The target is a peptidase S24-like protein, and the sequence used here may represent only one of its domains. Its site, approached by an antibody Fv, combines several strands with adjoining loops.

Target sequence: MGALDAVAARVAAGAEVEFRPSGSSMVPLIRSRQVVAVAPVDPAGLAVGDIVLARVAGTMYLHLVSALEPARRRVQISNNRGRVNGWTGHDRVFGICVAVDGAPRPGAAAKVR

Starting Fv: VH: QVQLQESGPGLVKPSETLSLTCTVSGFSISKSVLHWVRQAPGKGLEWLGVIFGGKITFYNTPFTSRLTISVDTSKNQFSLKLSSVTAADTAVYYCARQAVDTIAHWGQGTLVTVSS VL: EIVLTQSPDFQSVTPKEKVTITCRASQSVDDNLHWYQQKPDQSPKLLIKHATDLESGIPSRFSGSGSGTDFTLTINSLEAEDAATYYCQQMYDIPKTFGQGTKLEIK

In silico complex, binder last:
């Protein structure tokens, strides 16, 4: 179980979780060692540009919503370098990033469950 | 109805900043994925960059130091600024809107000539 | 960067003929490959999305096939208004890239 899977389990249980993600795929929105806060999400409220904790084809990501298809209840996930990870269903979107190093992400709080 | 229209000066001097505006209607910029694409005369299409939800930008690699894409949601506009232009930046510039995950709606294009 | 290479660069064609244009990607783009038509002095027009899906309002003589790295646009019975330049385009990765274009002219 990777670190993001553990975060997803806690967020699915209704907790807001703070942690330090690793990697450079979300630079400059999230730099390695910055503290992010992830809260439970209502996926129906998601917009392009939101940062979500989601599983795509078995892999957990903390990445961007790059497209929406509400009629099919799915969202496209991409990293912050523009690489598409794939489409995933609303039931595989576990949380939304609400803050980075204590700075709130605009509009994210309105989507918390 | 979705509409996009580019506007700006048709002539820009070398070393100056090319500045274009896309005026939009029929959709919300803050909920959209919007692109700039250009085409030099007689050449192919070149993707410049994208803005997601009015906030998050990606730029094509050669332009990362010179290109800024920004929005003004109160005016239903998004903009392109390209600094330090040369004759190689002479092109027709298009703004475009992504529908779901494809670039589906295009402006008319506007020619910008970089010349002394 | 994902390079898209089209073939041919240019083709002079007779109405009613079948035309095939190919696009090869330097790496897999899954089905995230789209086709555009551009007539002189006009904006590009989306023809086919996700390799095979005809855009609404596009005549059924247009079709697309392929996945991964090798893609084909087919015009089954060419009409005079199909004289244009055709581009493939990938949305899989940054930078989003276009093929170099295929110009079709009517004999």
């Amino acid at each position: 179980m990777g670190a993001l899977d553990a975060v997803a389990a806690r967020v699915a249980a209704g907790a807001e979780v703070e942690f330090r993600p690793s990697g450079s795929s979300m630079v400059p929105l999230i730099r390695s060692r910055q503290v992010v806060a992830v809260a439970p999400v209502d996926p129906a409220g998601l917009a392009v540009g939101d940062i979500v904790l989601a599983r795509v084809a078995g892999t957990m990501y903390l990445h961007l919503v790059s497209a929406l298809e509400p009629a099919r209840r799915r969202v496209q996930i991409s990293n912050n370098r523009g690489r598409v990870n794939g489409w995933t269903g609303h039931d595989r979107v576990f949380g939304i990033c609400v803050a980075v190093d204590g700075a709130p992400r605009p509009g994210a709080a309105a989507k918390v469950r | 109805q979705v509409q996009l229209q580019e506007s700006g000066p048709g002539l820009v001097k070398p070393s100056e900043t090319l500045s274009l505006t896309c005026t939009v209607s029929g959709f919300s910029i803050s909920k959209s994925v919007l692109h700039w694409v250009r085409q030099a005369p007689g050449k192919g299409l070149e993707w410049l960059g994208v803005i997601f939800g009015g906030k998050i930008t990606f730029y094509n690699t050669p332009f990362t130091s010179r290109l800024t894409i920004s929005v003004d949601t109160s005016k239903n506009q998004f903009s392109l600024k390209l600094s330090s232009v040369t004759a190689a930046d002479t092109a027709v510039y298009y703004c475009a809107r992504q529908a779901v995950d494809t670039i589906a709606h295009w402006g008319q294009g506007t020619l910008v000539t970089v010349s002394s | 960067e994902i390079v898209l290479t089209q073939s041919p660069d240019f083709q002079s064609v007779t109405p009613k003929e079948k035309v095939t244009i190919t696009c090869r990607a330097s790496q897999s783009v899954d089905d995230n490959l789209h086709w555009y038509q551009q007539k002189p002095d006009q904006s590009p027009k989306l023809l086919i999305k996700h390799a095979t899906d005809l855009e609404s309002g596009i005549p059924s003589r247009f079709s697309g096939s392929g996945s991964g790295t090798d893609f084909t646009l087919t015009i089954n019975s060419l009409e005079a208004e199909d004289a244009a330049t055709y581009y493939c385009q990938q949305m899989y990765d940054i930078p989003k890239t276009f093929g170099q274009g295929t110009k079709l002219e009517i004999k």

Nothing here was measured: both the structures and the effects on binding are computed predictions. Numbering is sequential along each chain. Antibody residues carry the label VH or VL, and unlabelled residues belong to the target.

In the starting model, VH Val33, VH Phe52 and VH Ile56 covered a largely nonpolar patch formed by Leu29, Val48, Gly49, Leu64 and Ser66. CDR-H3 rested against Trp87, while VH Phe58 and CDR-L3 met the loop running from Asn80 to Val84. Each round introduced a mutation into the parent sequence, meaning the best design up to that point, and compared the two.

## Round 1: VL Tyr92Met

The predicted consequence of VL Tyr92Met was weakened binding. In the parent sequence, this CDR-L3 tyrosine lay against Arg83, and its backbone formed a hydrogen bond with the backbone of Val84. With methionine, the complex could not be modelled reliably. Methionine has the same backbone groups, so the loss probably arose in the side chain: a flat aromatic ring offers arginine a broader, more rigid surface than a flexible thioether does. The tyrosine was kept.

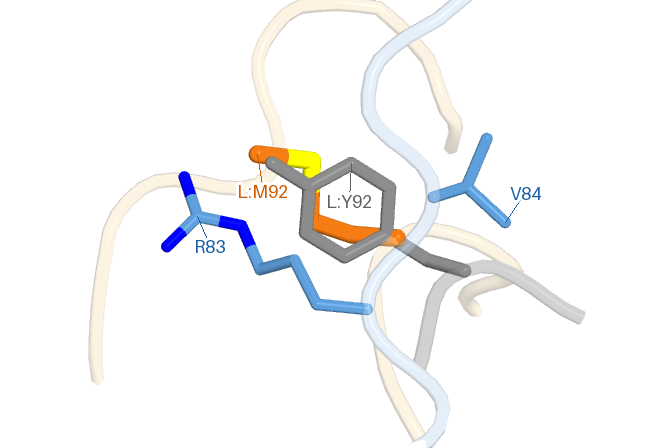
VL Tyr92Met beside Arg83 and Val84, with the old side chain in gray, the new one in orange and target residues in blue. Each close-up shows one of several predicted models, with close polar atoms joined by dashes; the text follows the consensus of the predictions, so the two can differ.

## Round 2: VL Ile94Ser

Carrying VL Ile94Ser, the Fv was predicted to be a far stronger binder than the parent sequence. The isoleucine, also in CDR-L3, had leaned on Arg81 and Gly82. Serine gave up the contact with Arg81 but stayed against Gly82 and formed a backbone-to-backbone hydrogen bond with it. Elsewhere, VH Phe52 gained contact with Gly49. Because the new bond did not involve the serine hydroxyl, the likely advantage was size, with a small side chain letting the two main chains approach. The mutation was carried forward.

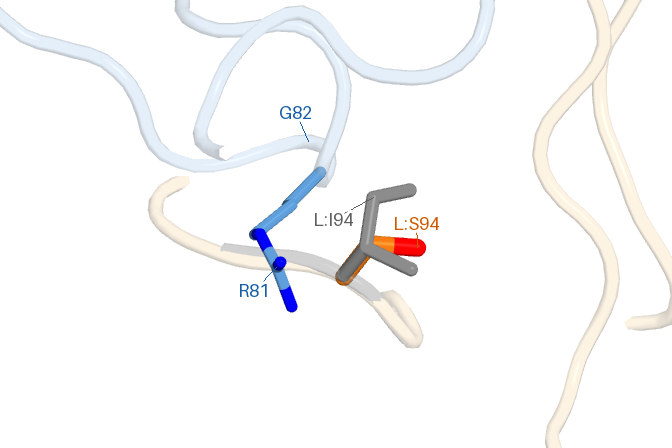
VL Ile94Ser with target residues Arg81 and Gly82.

## Round 3: VL Ser94Val

After VL Ser94Val, the Fv was expected to hold the target far more loosely than the parent sequence did. Serine had fitted against Gly82 and bonded to its backbone, whereas the valine variant had no dependable placement. Valine branches at the β-carbon, as isoleucine does, and bulk so near the main chain may have obstructed that approach. Serine remained.

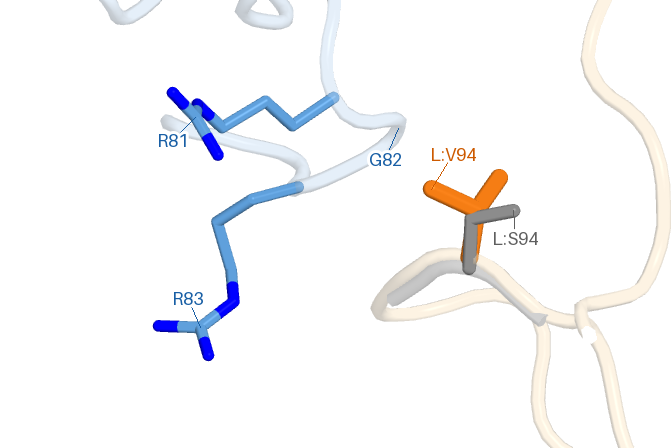
VL Ser94Val laid onto the parent pose, beside Arg81, Gly82 and Arg83.

## Round 4: VH Lys55Leu

Assessed for binding to the target, the VH Lys55Leu variant was computed to bind about as strongly as the parent sequence. Neither residue made a consistent target contact from this CDR-H2 position, which probably explains why trading a positive charge for a hydrocarbon mattered so little. The mutation was not adopted.

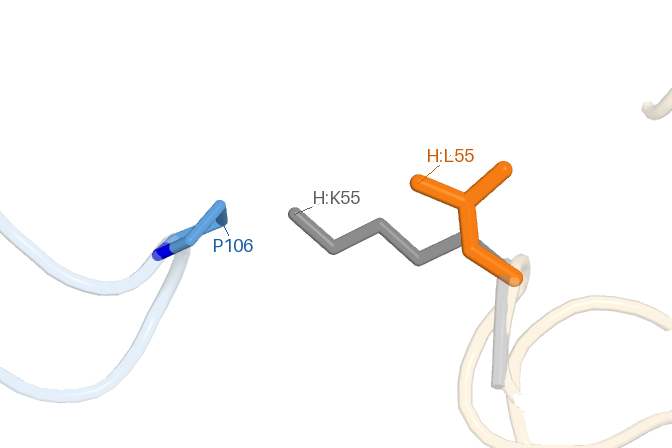
VH Lys55Leu with target residue Pro106.

## Round 5: VH Ser32Gly

In the VH Ser32Gly variant, predicted recognition of the target was intact. The CDR-H1 serine only grazed Val48, and glycine did the same, so the hydroxyl appeared to contribute little to the interface. With no gain, the parent sequence stood.

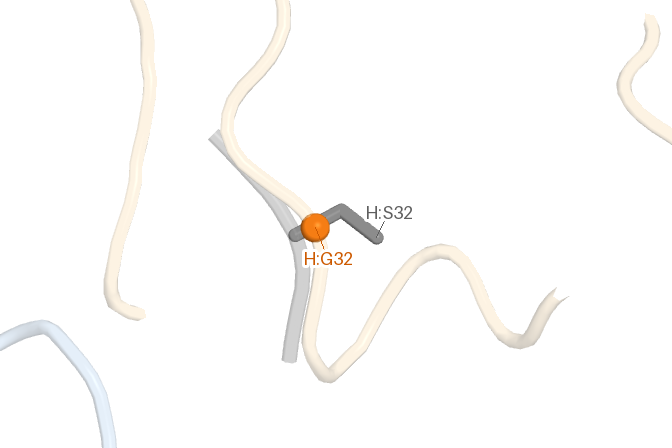
VH Ser32Gly, with no target residue near enough to be drawn.

## Round 6: VH Val100Ser

The modelled consequence of VH Val100Ser was strengthened binding. Valine in CDR-H3 had rested on Trp87. Serine took a different partner, lying against Glu69 and forming a hydrogen bond with it. A hydroxyl is a good donor to a carboxylate, which valine's side chain cannot bond with, and this polar pairing seems to have outweighed the lost nonpolar contact. The variant became the parent sequence, now carrying VL Ile94Ser + VH Val100Ser.

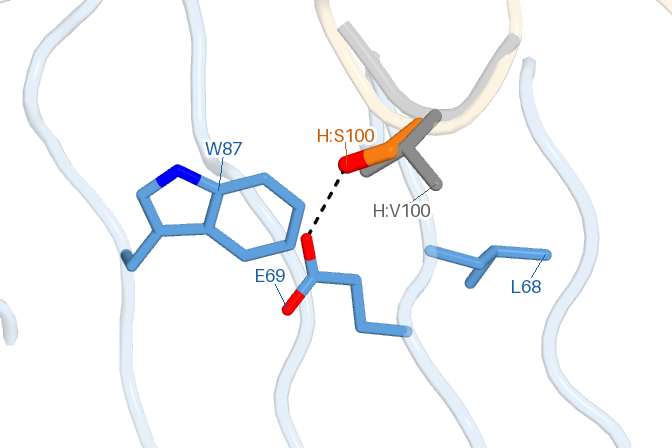
VH Val100Ser among Leu68, Glu69 and Trp87.

## Round 7: VL Asp93Ser

With VL Asp93Ser, the Fv was predicted to be a much weaker binder than the parent sequence. The CDR-L3 aspartate had lain alongside Arg83 and formed a salt bridge with it, and no trustworthy complex emerged for serine. A neutral hydroxyl can accept a hydrogen bond but cannot balance arginine's charge, so loss of the ion pair was the likely cause. Aspartate was retained.

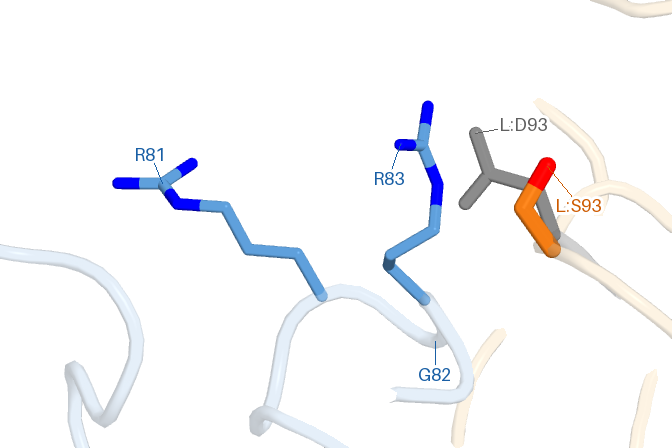
VL Asp93Ser overlaid on the parent pose, with Arg81, Gly82 and Arg83.

## Round 8: VL Lys96His

After VL Lys96His, the modelled hold on the target was far looser than that of the parent sequence. Lysine had reached from CDR-L3 to form a hydrogen bond with the backbone of Gly82. The histidine variant could not be positioned with confidence. Being shorter, stiffer and mostly uncharged at neutral pH, histidine was probably unable to bring an equivalent donor to the glycine carbonyl. Lysine stayed.

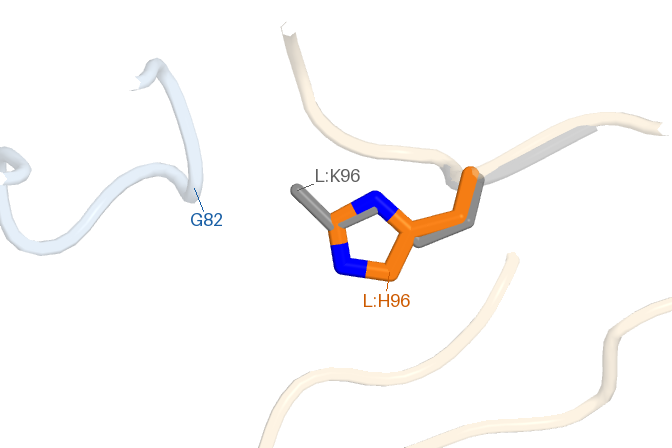
VL Lys96His laid onto the parent pose, near Gly82.

## Round 9: VH Phe58Ser

The VH Phe58Ser variant was computed to bind far less strongly than the parent sequence. This CDR-H2 phenylalanine had spread across Asn80, Arg81 and Gly82, and with serine the arrangement of the complex became uncertain. Even a polar loop presents flat peptide groups and methylene carbons to a nonpolar neighbor, and serine may have been too small or too polar to sit against them. The mutation was discarded.

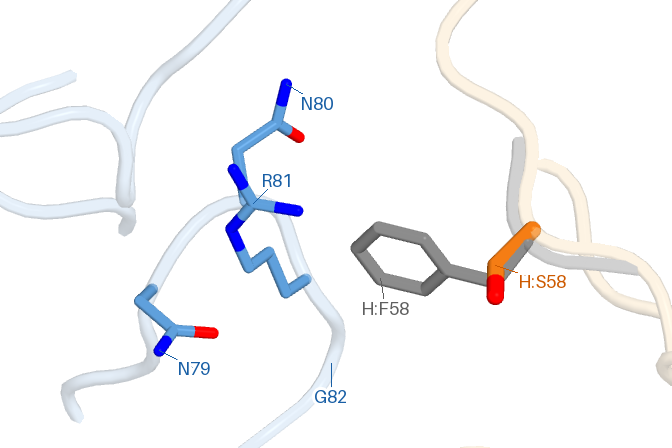
VH Phe58Ser on the parent pose, beside the target loop from Asn79 to Gly82.

## Round 10: VH Phe58Ile

In the VH Phe58Ile variant, recognition was predicted to be about as good as in the parent sequence. Isoleucine only brushed Asn80, Arg81 and Gly82, where the ring had made fuller contact, so the contacts alone did not explain the result. Set beside serine, it suggested that nonpolar bulk mattered here more than aromaticity. Phenylalanine was kept, since the exchange brought no gain.

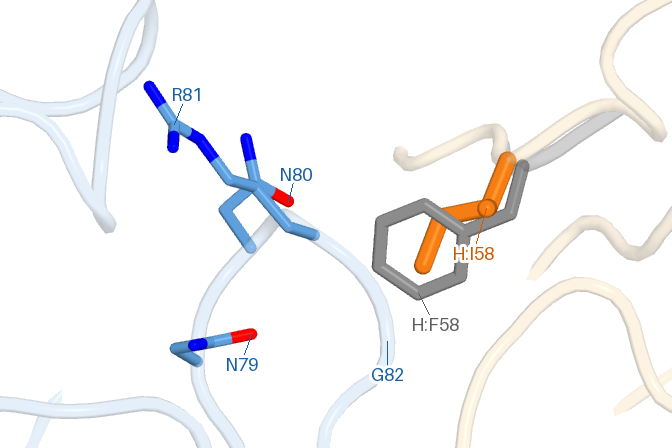
VH Phe58Ile with Asn79, Asn80, Arg81 and Gly82.

## Round 11: VH Phe58Asp

The predicted consequence of VH Phe58Asp was greatly weakened binding. The ring that had covered Asn80 to Gly82 was gone, and the variant yielded no reliable binding mode. Although aspartate can pair with arginine, the nearness of Arg81 evidently did not compensate. A carboxylate is costly to remove from water, and the result again fitted a preference for a sizeable nonpolar side chain. The parent sequence was unchanged.

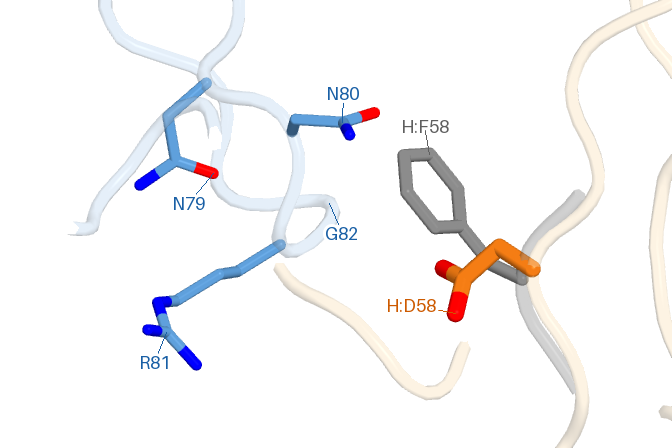
VH Phe58Asp overlaid on the parent pose, next to target residues Asn79 to Gly82.

## Round 12: VL Tyr92Asp

Carrying VL Tyr92Asp, the Fv was expected to be a weaker binder than the parent sequence. The main-chain hydrogen bond with Val84 survived, and a salt bridge to Arg83 replaced the ring's contact with that residue. Arg83 already had a charged partner in VL Asp93, so a second carboxylate may have added less than the ring had supplied. Together with the methionine result, this pointed to the value of aromatic surface, and tyrosine remained.

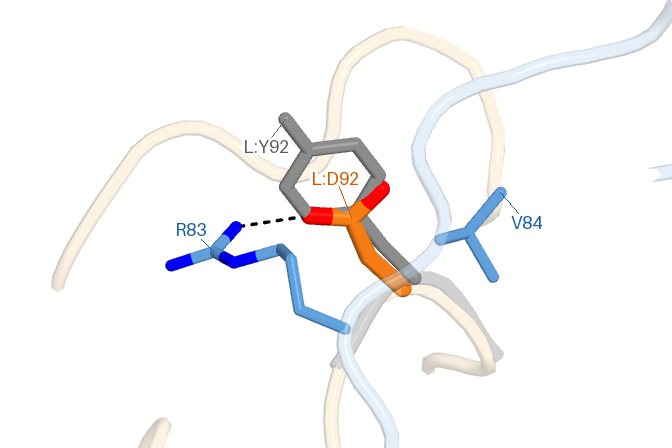
VL Tyr92Asp with Arg83 and Val84.

## Round 13: VH Asp101Leu

After VH Asp101Leu, the Fv was predicted to grip the target far more loosely than the parent sequence did. By this stage the CDR-H3 aspartate both lay against Trp87 and formed hydrogen bonds with Gln76 and Trp87. The leucine variant had no well-defined position on the target. Leucine has a similar branched outline but no side-chain acceptor, so it probably left those polar groups without a partner. Aspartate was kept.

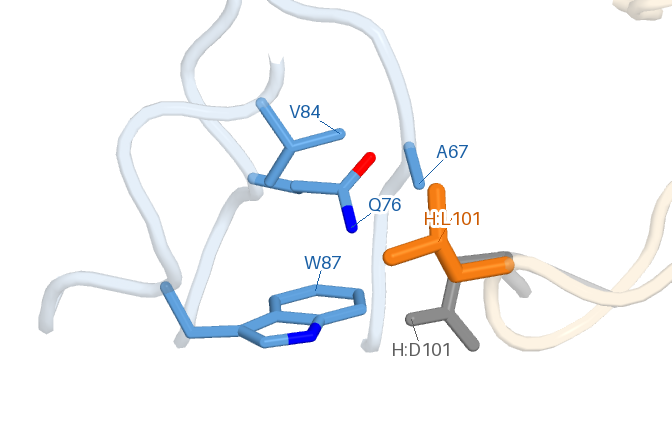
VH Asp101Leu laid onto the parent pose, among Ala67, Gln76, Val84 and Trp87.

## Round 14: VH Gly53Tyr

When its binding was computed, the VH Gly53Tyr variant bound far less strongly than the parent sequence. The CDR-H2 glycine had only skimmed Val48 and Gly49, yet with tyrosine no convincing complex was obtained. There may have been no room for a ring, or the loop may have needed a backbone conformation that glycine adopts most easily. Light contact therefore did not imply freedom to mutate. Glycine stayed.

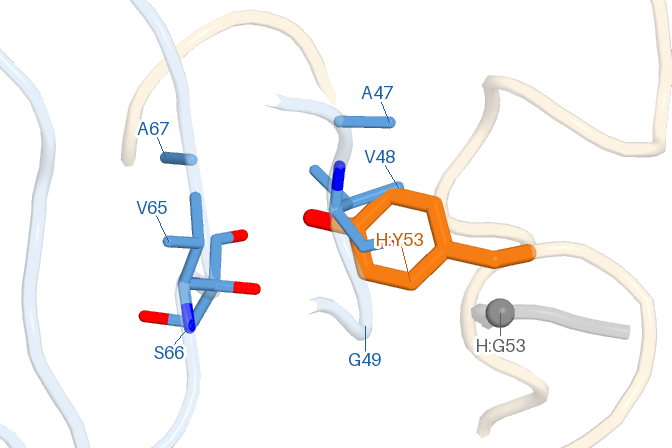
VH Gly53Tyr on the parent pose, with target residues Ala47 to Gly49 and Val65 to Ala67.

## Round 15: VH Asp101Tyr

In the VH Asp101Tyr variant, modelled recognition was far poorer than in the parent sequence. Aspartate had bonded to Gln76 and Trp87, while the tyrosine complex was too uncertain for contacts to be assigned. Tyrosine can form hydrogen bonds, but its hydroxyl lies at the far end of a large ring. Taken with leucine, it suggested that the position called for a compact acceptor. The mutation was dropped.

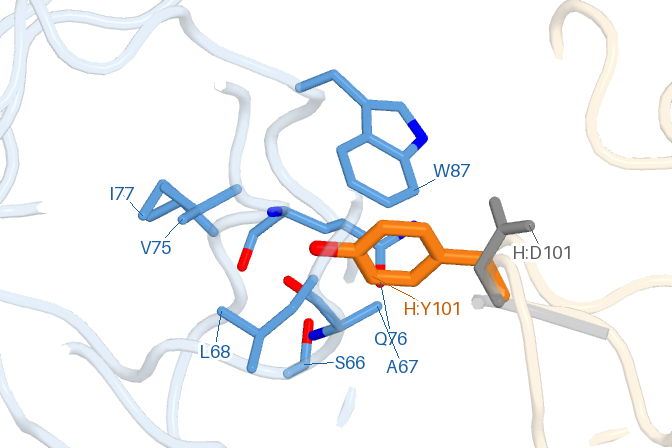
VH Asp101Tyr overlaid on the parent pose, with target residues including Ala67, Gln76 and Trp87.

## Round 16: VL Asn32Tyr

The computed consequence of VL Asn32Tyr was strengthened binding. Asparagine in CDR-L1 had made only glancing contact with Gln76 and Val84, whereas tyrosine settled against Val84 and Trp87. The larger ring probably covered nonpolar surface that the short amide could not, and a valine beside an indole makes a suitable seat for an aromatic group. The mutation joined the two earlier ones in the parent sequence.

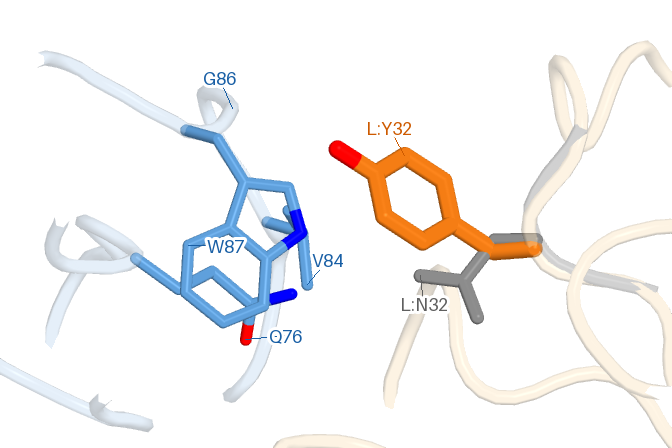
VL Asn32Tyr among Gln76, Val84, Gly86 and Trp87.

## Round 17: VL Ser94Arg

Bearing VL Ser94Arg, the Fv was predicted to be a far weaker binder than the parent sequence. Serine had paired its backbone with that of Gly82, but the arginine variant could not be placed reliably. Bulk was again a plausible cause, as with isoleucine and valine, and a positive charge near Arg81 and Arg83 may have added repulsion. Serine was retained.

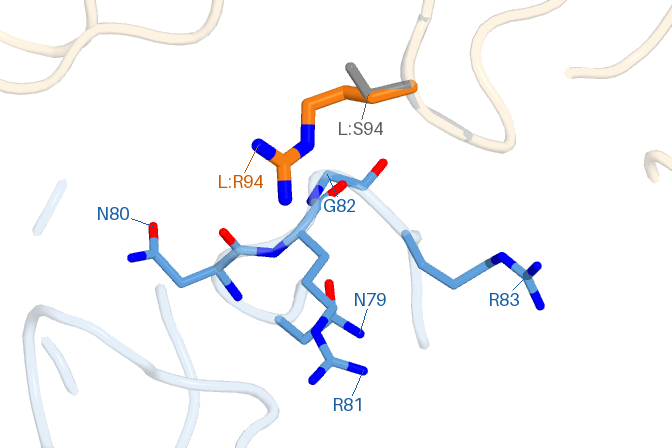
VL Ser94Arg laid onto the parent pose, beside the target loop from Asn79 to Arg83.

## Round 18: VH Gln98Arg

After VH Gln98Arg, the expected hold on the target was much looser than that of the parent sequence. The CDR-H3 glutamine had made only marginal contact with Ser66 and Ala67, and arginine left the geometry of the complex unresolved. Such slight contacts did not account for so large a loss, although a longer, charged side chain might have crowded the strand or disturbed CDR-H3 itself. Glutamine was kept.

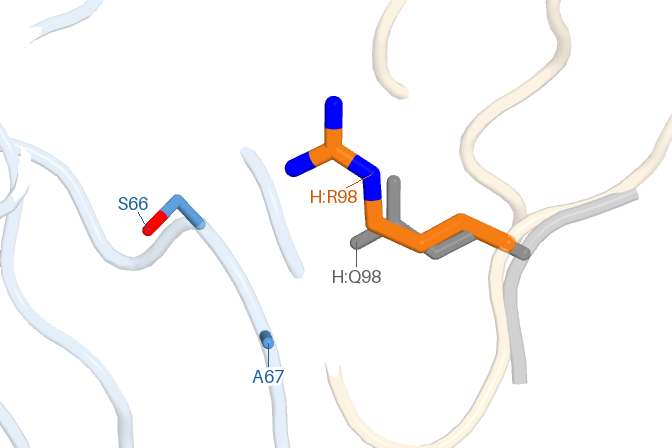
VH Gln98Arg on the parent pose, near Ser66 and Ala67.

## The resulting design

The best design overall carried VH Val100Ser + VL Asn32Tyr + VL Ile94Ser. It was predicted to bind far more strongly than the starting Fv, and its interface was modelled with confidence.

Final Fv: VH: QVQLQESGPGLVKPSETLSLTCTVSGFSISKSVLHWVRQAPGKGLEWLGVIFGGKITFYNTPFTSRLTISVDTSKNQFSLKLSSVTAADTAVYYCARQASDTIAHWGQGTLVTVSS VL: EIVLTQSPDFQSVTPKEKVTITCRASQSVDDYLHWYQQKPDQSPKLLIKHATDLESGIPSRFSGSGSGTDFTLTINSLEAEDAATYYCQQMYDSPKTFGQGTKLEIK

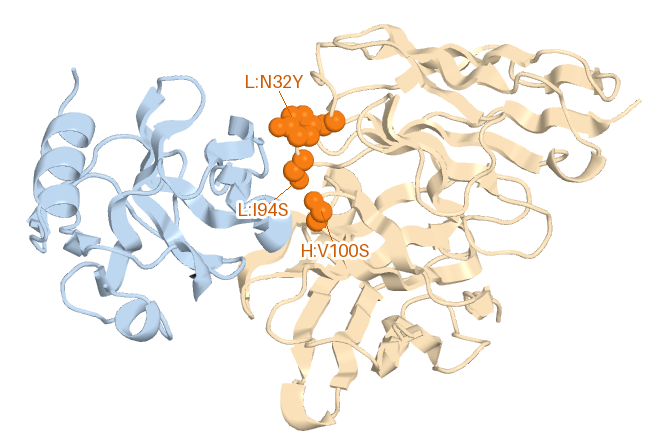
The whole final complex, with the target in pale blue, the Fv in pale orange and the side chains that differ from the start as orange spheres.

## What the predictions favor

Along the target loop from Gly82 to Val84, the predictions favored a closely fitted CDR-L3. This meant an aromatic ring at VL 92 and a carboxylate at VL 93, both against Arg83, a small serine at VL 94 whose backbone paired with Gly82, and a lysine at VL 96 reaching the same glycine. Beside Asn80 and Arg81, VH 58 called for nonpolar bulk, supplied about equally well by phenylalanine or isoleucine.

Around Trp87, the preferred chemistry was mixed: tyrosine at VL 32 to cover Val84 and the indole, serine at VH 100 to bond with Glu69, and aspartate at VH 101 to bond with Gln76 and Trp87. That aspartate was preferred to leucine and tyrosine even though, in the final model, it lay close to the like charge of Glu69. VH Val33, VH Phe52 and VH Ile56 covered the patch of Leu29, Val48, Gly49 and Leu64, but they were never varied, so their best side chains remain unknown.

The changes tried at VH 32 and VH 55 made little predicted difference. The predictions argued against larger side chains at VL 94 and VH 53, arginine at VH 98, small polar or acidic residues at VH 58, loss of the ring at VL 92, and replacement of the charged residues at VL 93, VL 96 and VH 101.